The target is a gamma-glutamylcyclotransferase from Ectothiorhodospiraceae, and the binder is a 113-residue nanobody (VHH).

Target sequence: MTHATDELMLYFAYGSNMSSARLRARVAGAYPVGIGLLVGYRLAFHVLSRKDGSAKCDAYYTGREADAVYGVLFSLPASELAVLDRYEGHPHLYERGVVEVLRPDGAQWEAQTYIGRQAVAGLRPLDWYREHVLRGAREHELPEAYVAQLAAVAADRDTDAERRARELAIYAPA

Starting binder sequence: DVQLQASGGGSVQAGGSLRLSCVASQNLSSFDFMGWYRQVPGSQRERVALIYDEFVLYAGSVEGRFTISRDNAKNSIYLQMNNLKPEDSAVYYCRAGSSNDYWGQGTQVTVSS

Predicted structure:
Amino acid sequence: MTHATDELMLYFAYGSNMSSARLRARVAGAYPVGIGLLVGYRLAFHVLSRKDGSAKCDAYYTGREADAVYGVLFSLPASELAVLDRYEGHPHLYERGVVEVLRPDGAQWEAQTYIGRQAVAGLRPLDWYREHVLRGAREHELPEAYVAQLAAVAADRDTDAERRARELAIYAPA
Amino acid sequence: DVQLQASGGGSVQAGGSLRLSCVASQNLSSFDFMGWYRQVPGSQRERVALIYDEFVLYAGSVEGRFTISRDNAKNSIYLQMNNLKPEDSAVYYCRAGSSNDYWGQGTQVTVSS
């Protein structure tokens, strides 16, 4: 009988996975399609990482048209979605769901994304995590004002120098 | 202190066109979003067209007939309304914002059948 082909899925990244180098290290079949806008959500650094105790990105639903989250749409094989789920700590840390993403041409595309399950107050991201977000935002040329807002987010220097070096190694020249 | 001045409303027969204008008291680049809403008496204001940088979002009922645009040199936002229908009759408001939202005064559009 027919063998199922591995269909491509759309994934909307708005945090550290906007960095193609970071995402592809985890999900080799991921390729950027273009930028998008998630209207009715606000970017927040309030998802607690159990690995390092710091904040990770969330797209927090507000329902307000004044609130929007910029990000990058990637295509990836459906078979690799389980790999991405593991890195996102789904279902315990992030819940995966379908959202409508606005494209520059006005089209709205359905894409998978990850939403934090709990908001934790008083957290800051580590500096290398913010750097991943910034590198991704600059790589895909998100609006300059949005990039400036990301750069202004208060971050803590990671006192674990080995972890910091490991995380940032993907951006070192070859 | 931001001020938005909307104009260009009026009466037109169905099938006609109007162009609304909204002049801001500061550079448009200082806003995260801007656009147009409309309100019929007894209803809430509804989105007509919004700009987020290079992204544009239209209400489904106006897509293909209305075009939002901006002219940074004139600090102005426009709404070109073509093929107007009686159901487009409303007070039209411009809106712009960043951390705060600002609204212009309304301009009446009346479309007769």
């Amino acid at each position: 009988m027919t063998h199922a082909t591995d269909e491509l899925m759309l994934y909307f990244a708005y945090g550290s996975n906007m960095s193609s180098a970071r995402l592809r290290a985890r999900v080799a079949g991921a390729y950027p399609v273009g930028i998008g806008l998630l209207v009715g959500y606000r970017l927040a650094f309030h998802v607690l990482s159990r690995k390092d105790g710091s904040a990770k990105c969330d797209a927090y639903y507000t329902g307000r048209e004044a609130d929007a989250v910029y990000g990058v749409l990637f295509s990836l094989p459906a078979s690799e979605l389980a790999v991405l789920d593991r890195y996102e700590g789904h279902p315990h840390l992030y819940e995966r769901g379908v959202v409508e993403v606005l494209r520059p041409d006005g089209a709205q595309w359905e894409a998978q994304t990850y939403i934090g399950r709990q908001a934790v107050a008083g957290l800051r991201p580590l500096d290398w995590y913010r750097e991943h977000v910034l590198r991704g935002a600059r790589e895909h040329e998100l609006p300059e004002a949005y990039v400036a807002q990301l750069a202004a987010v208060a971050a803590d220097r990671d006192t674990d120098a080995e972890r910091r070096a490991r995380e940032l190694a993907i951006y070192a020249p070859a | 202190d931001v001020q938005l001045q909307a104009s260009g409303g009026g009466s037109v027969q169905a099938g006609g066109s109007l162009r609304l204008s909204c002049v801001a008291s500061q550079n448009l680049s200082s806003f995260d979003f801007m656009g147009w809403y409309r309100q019929v008496p007894g209803s809430q204001r509804e989105r007509v067209a919004l700009i987020y940088d290079e992204f544009v979002l239209y209400a489904g009922s106006v897509e293909g007939r209305f075009t939002i645009s901006r002219d940074n040199a004139k600090n102005s936002i426009y709404l070109q309304m073509n093929n107007l229908k009686p159901e487009d009759s409303a007070v039209y408001y411009c809106r712009a914002g960043s951390s705060n939202d600002y609204w212009g005064q309304g301009t009446q559009v009346t479309v007769s059948s």

The site spans target strands carrying I35 to V39, A68, Y70, L102 and R103, together with loop residues around E65, P104 and P143. The starting binder meets it mainly through CDR2, with further contacts from CDR1 and the framework. Residues are numbered sequentially along each chain, without an antibody numbering scheme.

All structures and binding outcomes here come from a structure prediction model, not from measurement. Each variant is made from and compared with the parent sequence, the best design up to that point. Mutations are always in the binder.

## Variant 1: L50M

In the parent sequence, CDR2 residue L50 rests against target E65. Replacing it with methionine is a predicted loss. M50 keeps no consistent contact with the target, perhaps because its flexible, unbranched chain settles less readily than leucine.

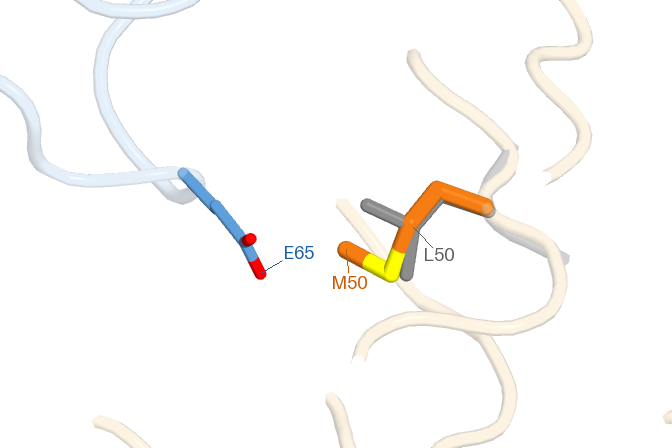
L50M beside target E65, with the old side chain in gray, the new one in orange and target residues in blue. Throughout, dashed lines are the polar contacts of just the one model drawn; the discussion ignores those that don't recur across predictions.

## Variant 2: F55Y and V56R

Both mutations lie in CDR2. F55 lies against target I35, G36, L37, Y70, L102, R103 and P104, while V56 grazes target L102 and G106. The variant comes out far behind in the prediction, with no reliable binding pose. A hydroxyl and a charge may both suit this largely nonpolar patch poorly, but their effects cannot be separated.

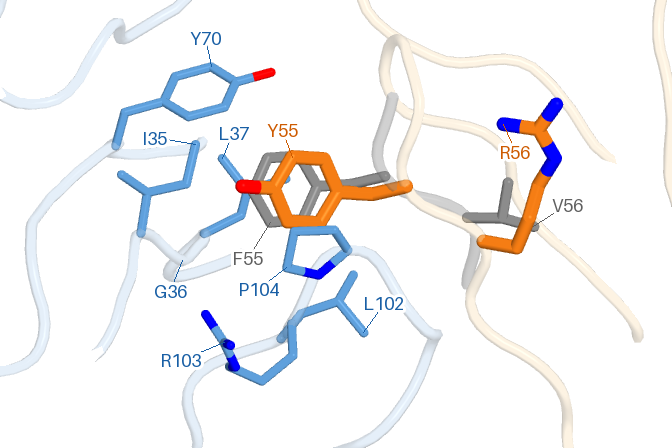
F55Y and V56R with target I35, G36, L37, Y70 and L102 to P104.

## Variant 3: S99D

S99, in CDR3, has no lasting contact with the target. Aspartate here is predicted to be harmless, with no clear benefit, and is not carried forward. D99 just reaches target R42. The charges are complementary, but the contact is probably too marginal to matter.

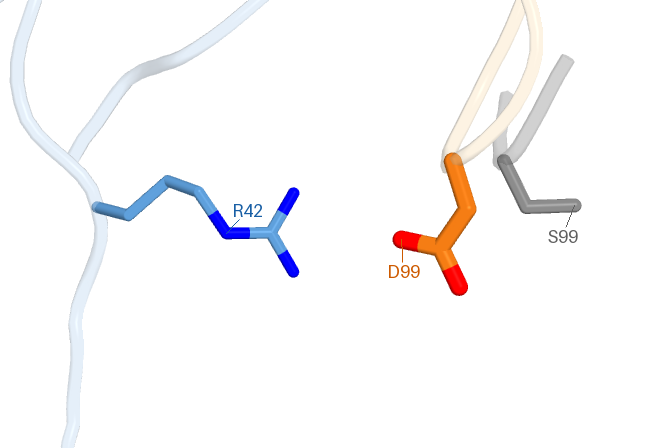
S99D near target R42.

## Variant 4: Y52L

Y52, in CDR2, contacts target L37, V39 and A68 and hydrogen bonds to the backbone of target E65. Leucine brings a large predicted loss, and the model cannot place the binder with confidence. Hydrophobicity alone appears insufficient, since leucine lacks both the reach of tyrosine and its hydrogen-bonding group.

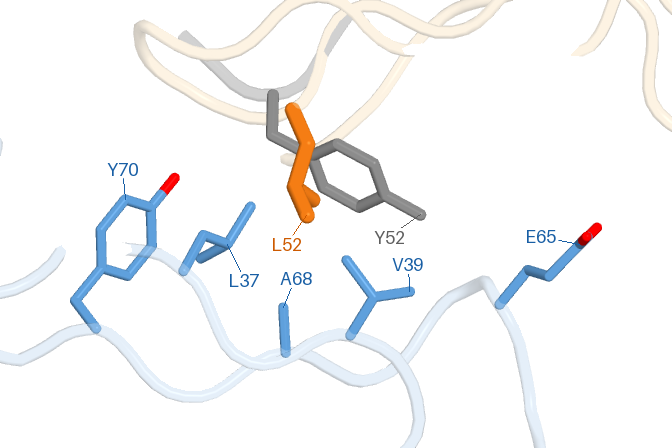
Y52L laid onto the parent's pose, with target L37, V39, E65, A68 and Y70.

## Variant 5: F55K and V56W

Lysine replaces the F55 ring on the target patch around L37 and L102, and tryptophan replaces V56, which only brushes the target. The pair is predicted to be very harmful, and no dependable pose remains. Burying a lysine charge is a plausible cause, though the bulk of tryptophan could also contribute.

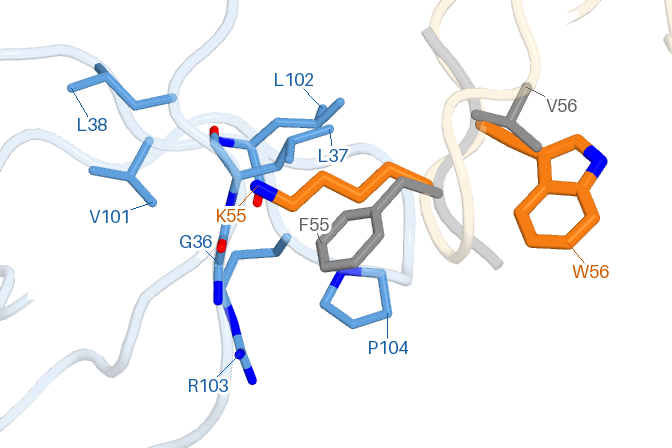
F55K and V56W laid onto the parent's pose, with target G36 to L38 and V101 to P104.

## Variant 6: Y52K

Lysine replaces Y52, which covers target L37, V39 and A68 and bonds to the E65 backbone. This variant falls far behind in the prediction, and its placement is uncertain. Lysine can donate a hydrogen bond, but its slender, charged chain is probably a poor cover for these nonpolar residues.

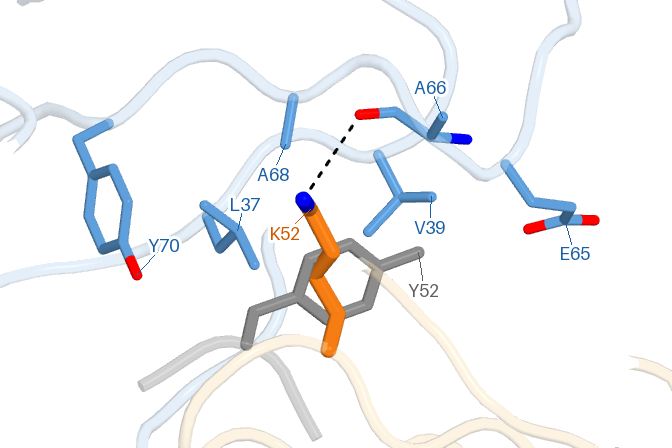
Y52K with target L37, V39, E65, A66, A68 and Y70.

## Variant 7: Y52R and F55L

These mutations replace both aromatic residues of CDR2 that contact target L37: Y52 on the side toward V39, and F55 on the side toward P104. The result is a large predicted loss, without a trustworthy pose. Removing both rings probably sacrifices too much packing, although neither mutation can be blamed individually.

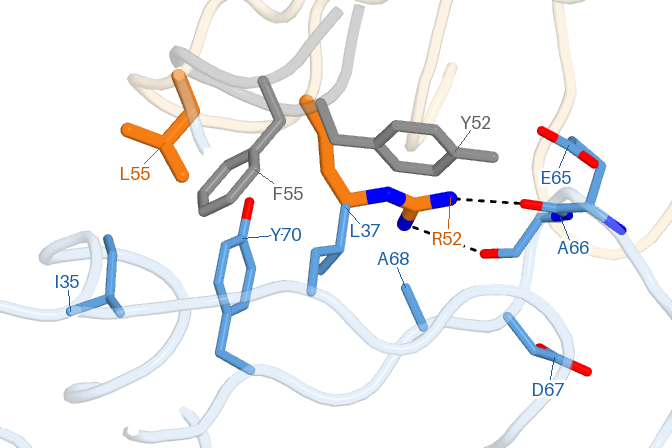
Y52R and F55L with target I35, L37, E65 to A68 and Y70.

## Variant 8: D32N

D32, in CDR1, makes only a glancing contact with target Q149. The asparagine variant comes out ahead in the prediction and becomes the parent sequence.

N32 lightly touches target A66 instead. Binder F33 gains contact with target E65, and binder D53 gains a hydrogen bond to target Y70. Removing a negative charge may let CDR1 sit more comfortably by the loop bearing the acidic E65.

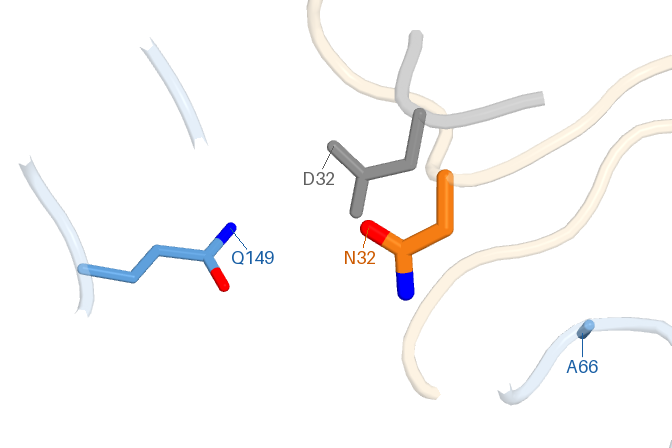
D32N with target A66 and Q149.

## Variant 9: Y52D and D101S

In this parent sequence, Y52 contacts target L37, V39, E65 and A68 and retains its bond to the E65 backbone. D101, in CDR3, forms a salt bridge with target R64. Mutating both is predicted to be strongly harmful, and no credible pose emerges. Aspartate puts a short, charged group on a nonpolar surface near another acid, while serine cannot form the salt bridge. Either could contribute.

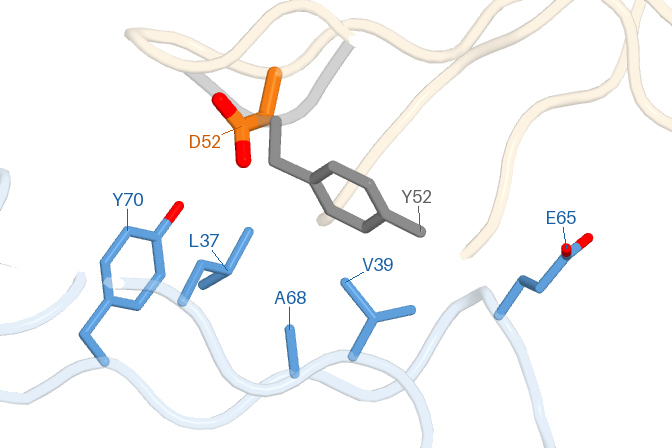
Y52D laid onto the parent's pose, with target L37, V39, E65, A68 and Y70.

## Variant 10: F33L and G97A

F33, in CDR1, lies against target E65 and A66, and G97, in CDR3, skims A66. Together the mutations give a predicted gain, and both enter the parent sequence.

L33 and A97 keep the contacts of the residues they replace, while binder Y37 and L50 lose their packing against target E65. These contacts do not explain the gain. Leucine may fit better or alanine may stiffen CDR3, but neither is tested alone.

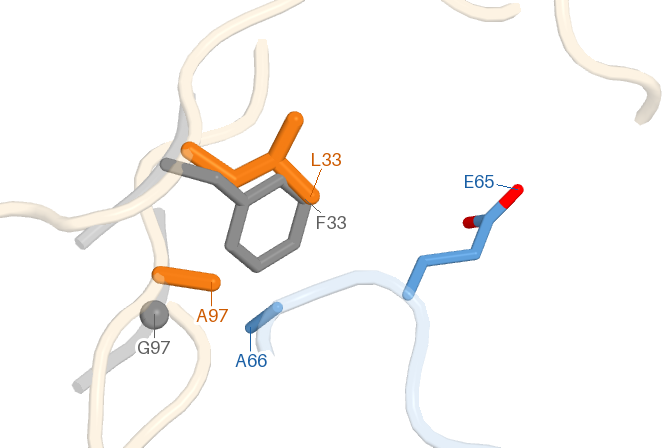
F33L and G97A with target E65 and A66.

## Variant 11: Y52R and D53A

Y52 spans target L37, V39 and A68 and bonds to the E65 backbone. Its CDR2 neighbor D53 hydrogen bonds to target Y70 and touches P143. The variant comes out behind in the prediction.

R52 retains L37, V39 and the backbone bond but loses A68, and A53 retains only P143. Binder L57 leaves target L102, while binder L50 regains E65. Arginine seems able to imitate part of the tyrosine's role, and the deficit could stem from either mutation.

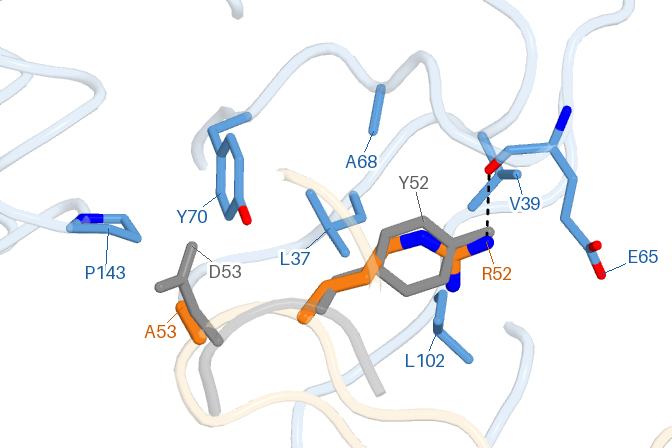
Y52R and D53A with target L37, V39, E65, A68, Y70, L102 and P143.

## Variant 12: L57F

L57, in CDR2, sits against target L102. Phenylalanine at this position is predicted to be harmful. F57 loses L102 and only brushes target Q108, although binder Y52 adds contact with E65. The larger, rigid ring probably cannot occupy the space that leucine fills.

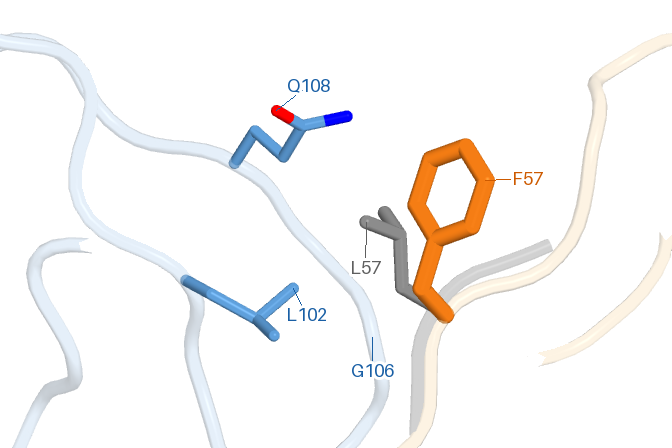
L57F with target L102, G106 and Q108.

## Variant 13: F55N

Asparagine replaces F55, whose ring reaches from target I35 and L37 across to Y70 and P104. The predicted loss is large, and the model settles on no reliable pose. This single mutation isolates position 55 and suggests that a small polar amide cannot replace the ring's broad nonpolar contact.

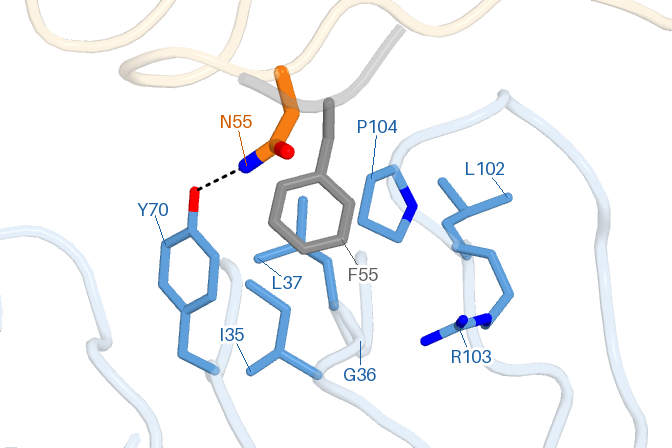
F55N with target I35, G36, L37, Y70 and L102 to P104.

## Variant 14: L33N and S99Y

L33 contacts target E65 and A66, while S99 now grazes target R64. With asparagine and tyrosine in their places, the binder comes out well behind in the prediction and has no convincing pose. Lost nonpolar packing at position 33 or crowding at position 99 could be responsible.

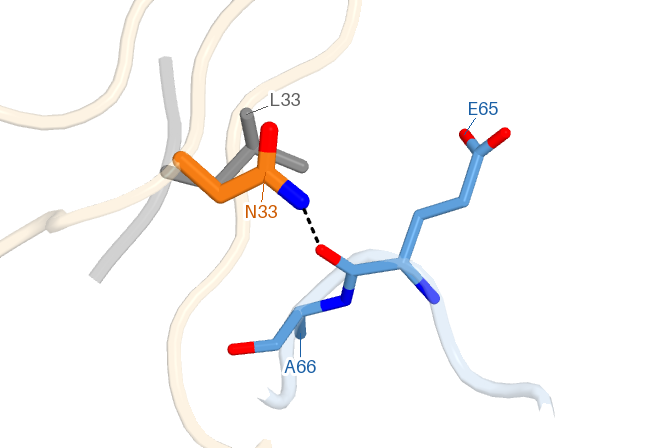
L33N with target E65 and A66.

## Variant 15: N32M and F55Y

In the current parent sequence, N32 hydrogen bonds to the backbone of target A66, and F55 occupies its patch between target I35 and P104. The two mutations produce a large predicted loss.

M32 touches target A68 but loses the hydrogen bond. Y55 keeps most of the phenylalanine contacts but loses I35, and binder Y52 adds E65. Both variants containing F55Y fare poorly, which suggests that the hydroxyl is unwelcome, though each carries a second mutation.

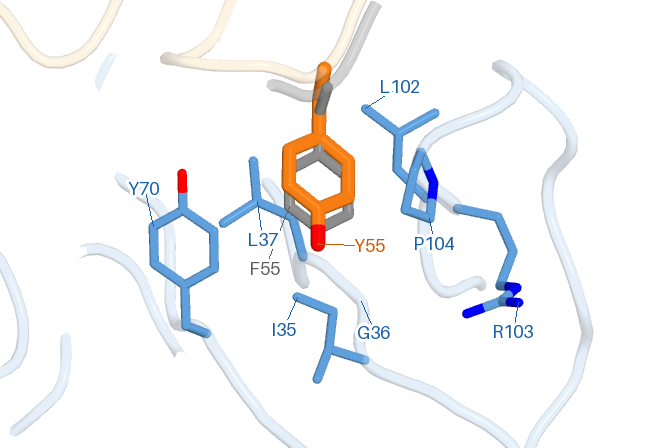
F55Y with target I35, G36, L37, Y70 and L102 to P104.

## Variant 16: Y52W

Tryptophan offers a larger ring system in place of Y52, which contacts target L37, V39, A68 and the E65 backbone. The change is a predicted loss.

W52 preserves L37, V39 and the backbone bond, but exchanges A68 for L102. Binder L57 gains target Q108, while binder N32 loses its bond to A66. The extra bulk may shift the binder enough to disturb CDR1.

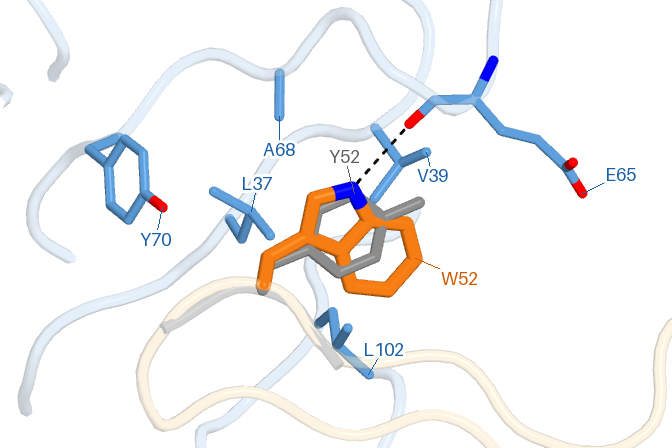
Y52W with target L37, V39, E65, A68, Y70 and L102.

## Variant 17: E54G and S99D

E54, in CDR2, lightly touches target I35 and P104, and S99 does the same with target R64. This pair is predicted to be helpful and is adopted into the parent sequence.

D99 forms a salt bridge with target R42, while G54 keeps only a faint contact with P104. Binder Y52 gains target L102, binder D53 makes a backbone hydrogen bond with target Y70, and binder V56 meets target D105. Glycine may let CDR2 settle closer. S99D alone was neutral in an earlier parent sequence, so its value may depend on E54G or the other accumulated mutations.

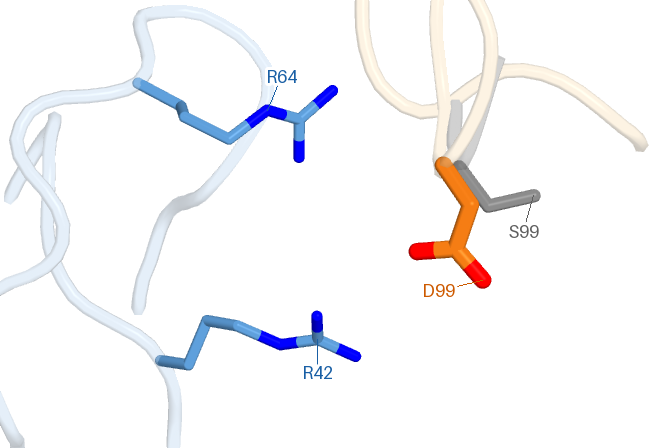
S99D with target R42 and R64.

## Variant 18: R95P and S98G

In CDR3, R95 forms a salt bridge with target E65, and S98 makes a backbone hydrogen bond with target R64. The variant is predicted to be severely harmful, leaving the pose unresolved. Proline removes the positive charge and may distort the base of the loop, while glycine may loosen it. Their contributions are not separated.

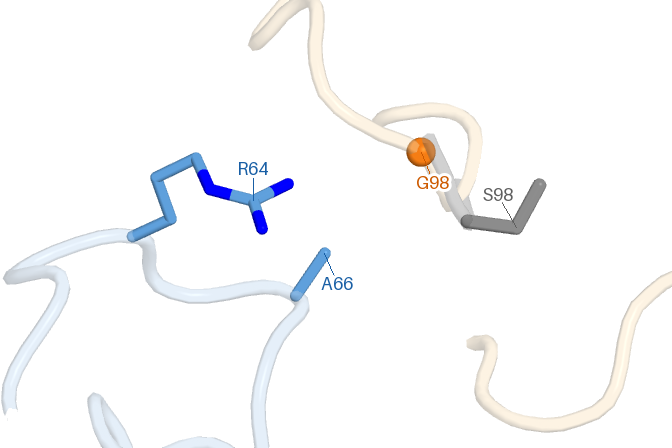
S98G with target R64 and A66.

## The final design

The best design is variant 17, which carries D32N, F33L, E54G, G97A and S99D. It comes out far ahead of the starting binder in the prediction, and its interface is modelled with confidence.

Final binder sequence: DVQLQASGGGSVQAGGSLRLSCVASQNLSSFNLMGWYRQVPGSQRERVALIYDGFVLYAGSVEGRFTISRDNAKNSIYLQMNNLKPEDSAVYYCRAASDNDYWGQGTQVTVSS

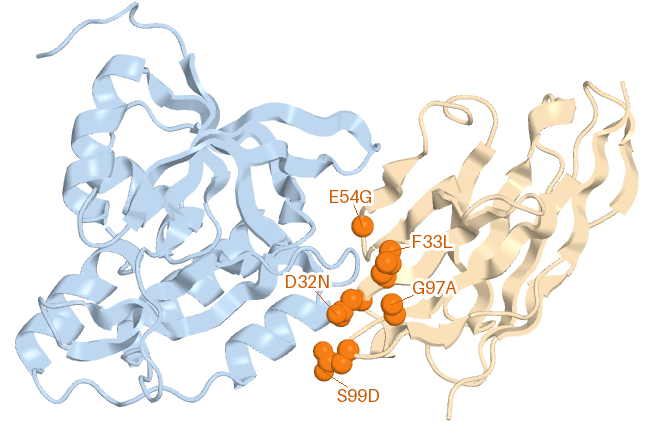
The final complex, with the target in pale blue, the binder in pale orange and the side chains that differ from the start as orange spheres.

## What the predictions favor

The predictions favor a core of binder Y52 and F55 over the target strands around L37. Position 52 is best served by tyrosine, which combines nonpolar packing with a hydrogen bond to the target E65 backbone. Position 55 is best served by phenylalanine, covering the patch from target I35 to P104. Every variant that changes either residue falls behind. Nearby, leucine at binder position 57 suits target L102, and the V56 backbone hydrogen bonds to the backbone of target P104 and G106. Binder D53 contacts target Y70 and P143.

Around the target loop from R64 to A66, the predictions favor matched polar groups. Binder R47 and R95 form salt bridges with E65, binder Y37 hydrogen bonds to it, and L33 provides nonpolar contact. Neutral N32 bonds to the A66 backbone, S98 to R64 through a backbone hydrogen bond, and acidic D99 pairs with target R42. L33, G54, A97 and D99 are favored only as parts of paired mutations.

The changes to avoid, according to the predictions, are smaller or charged side chains at binder position 52, polar ones at 55, larger rings at 52 or 57, methionine at 50 in the starting binder, and the combination of proline at 95 with glycine at 98.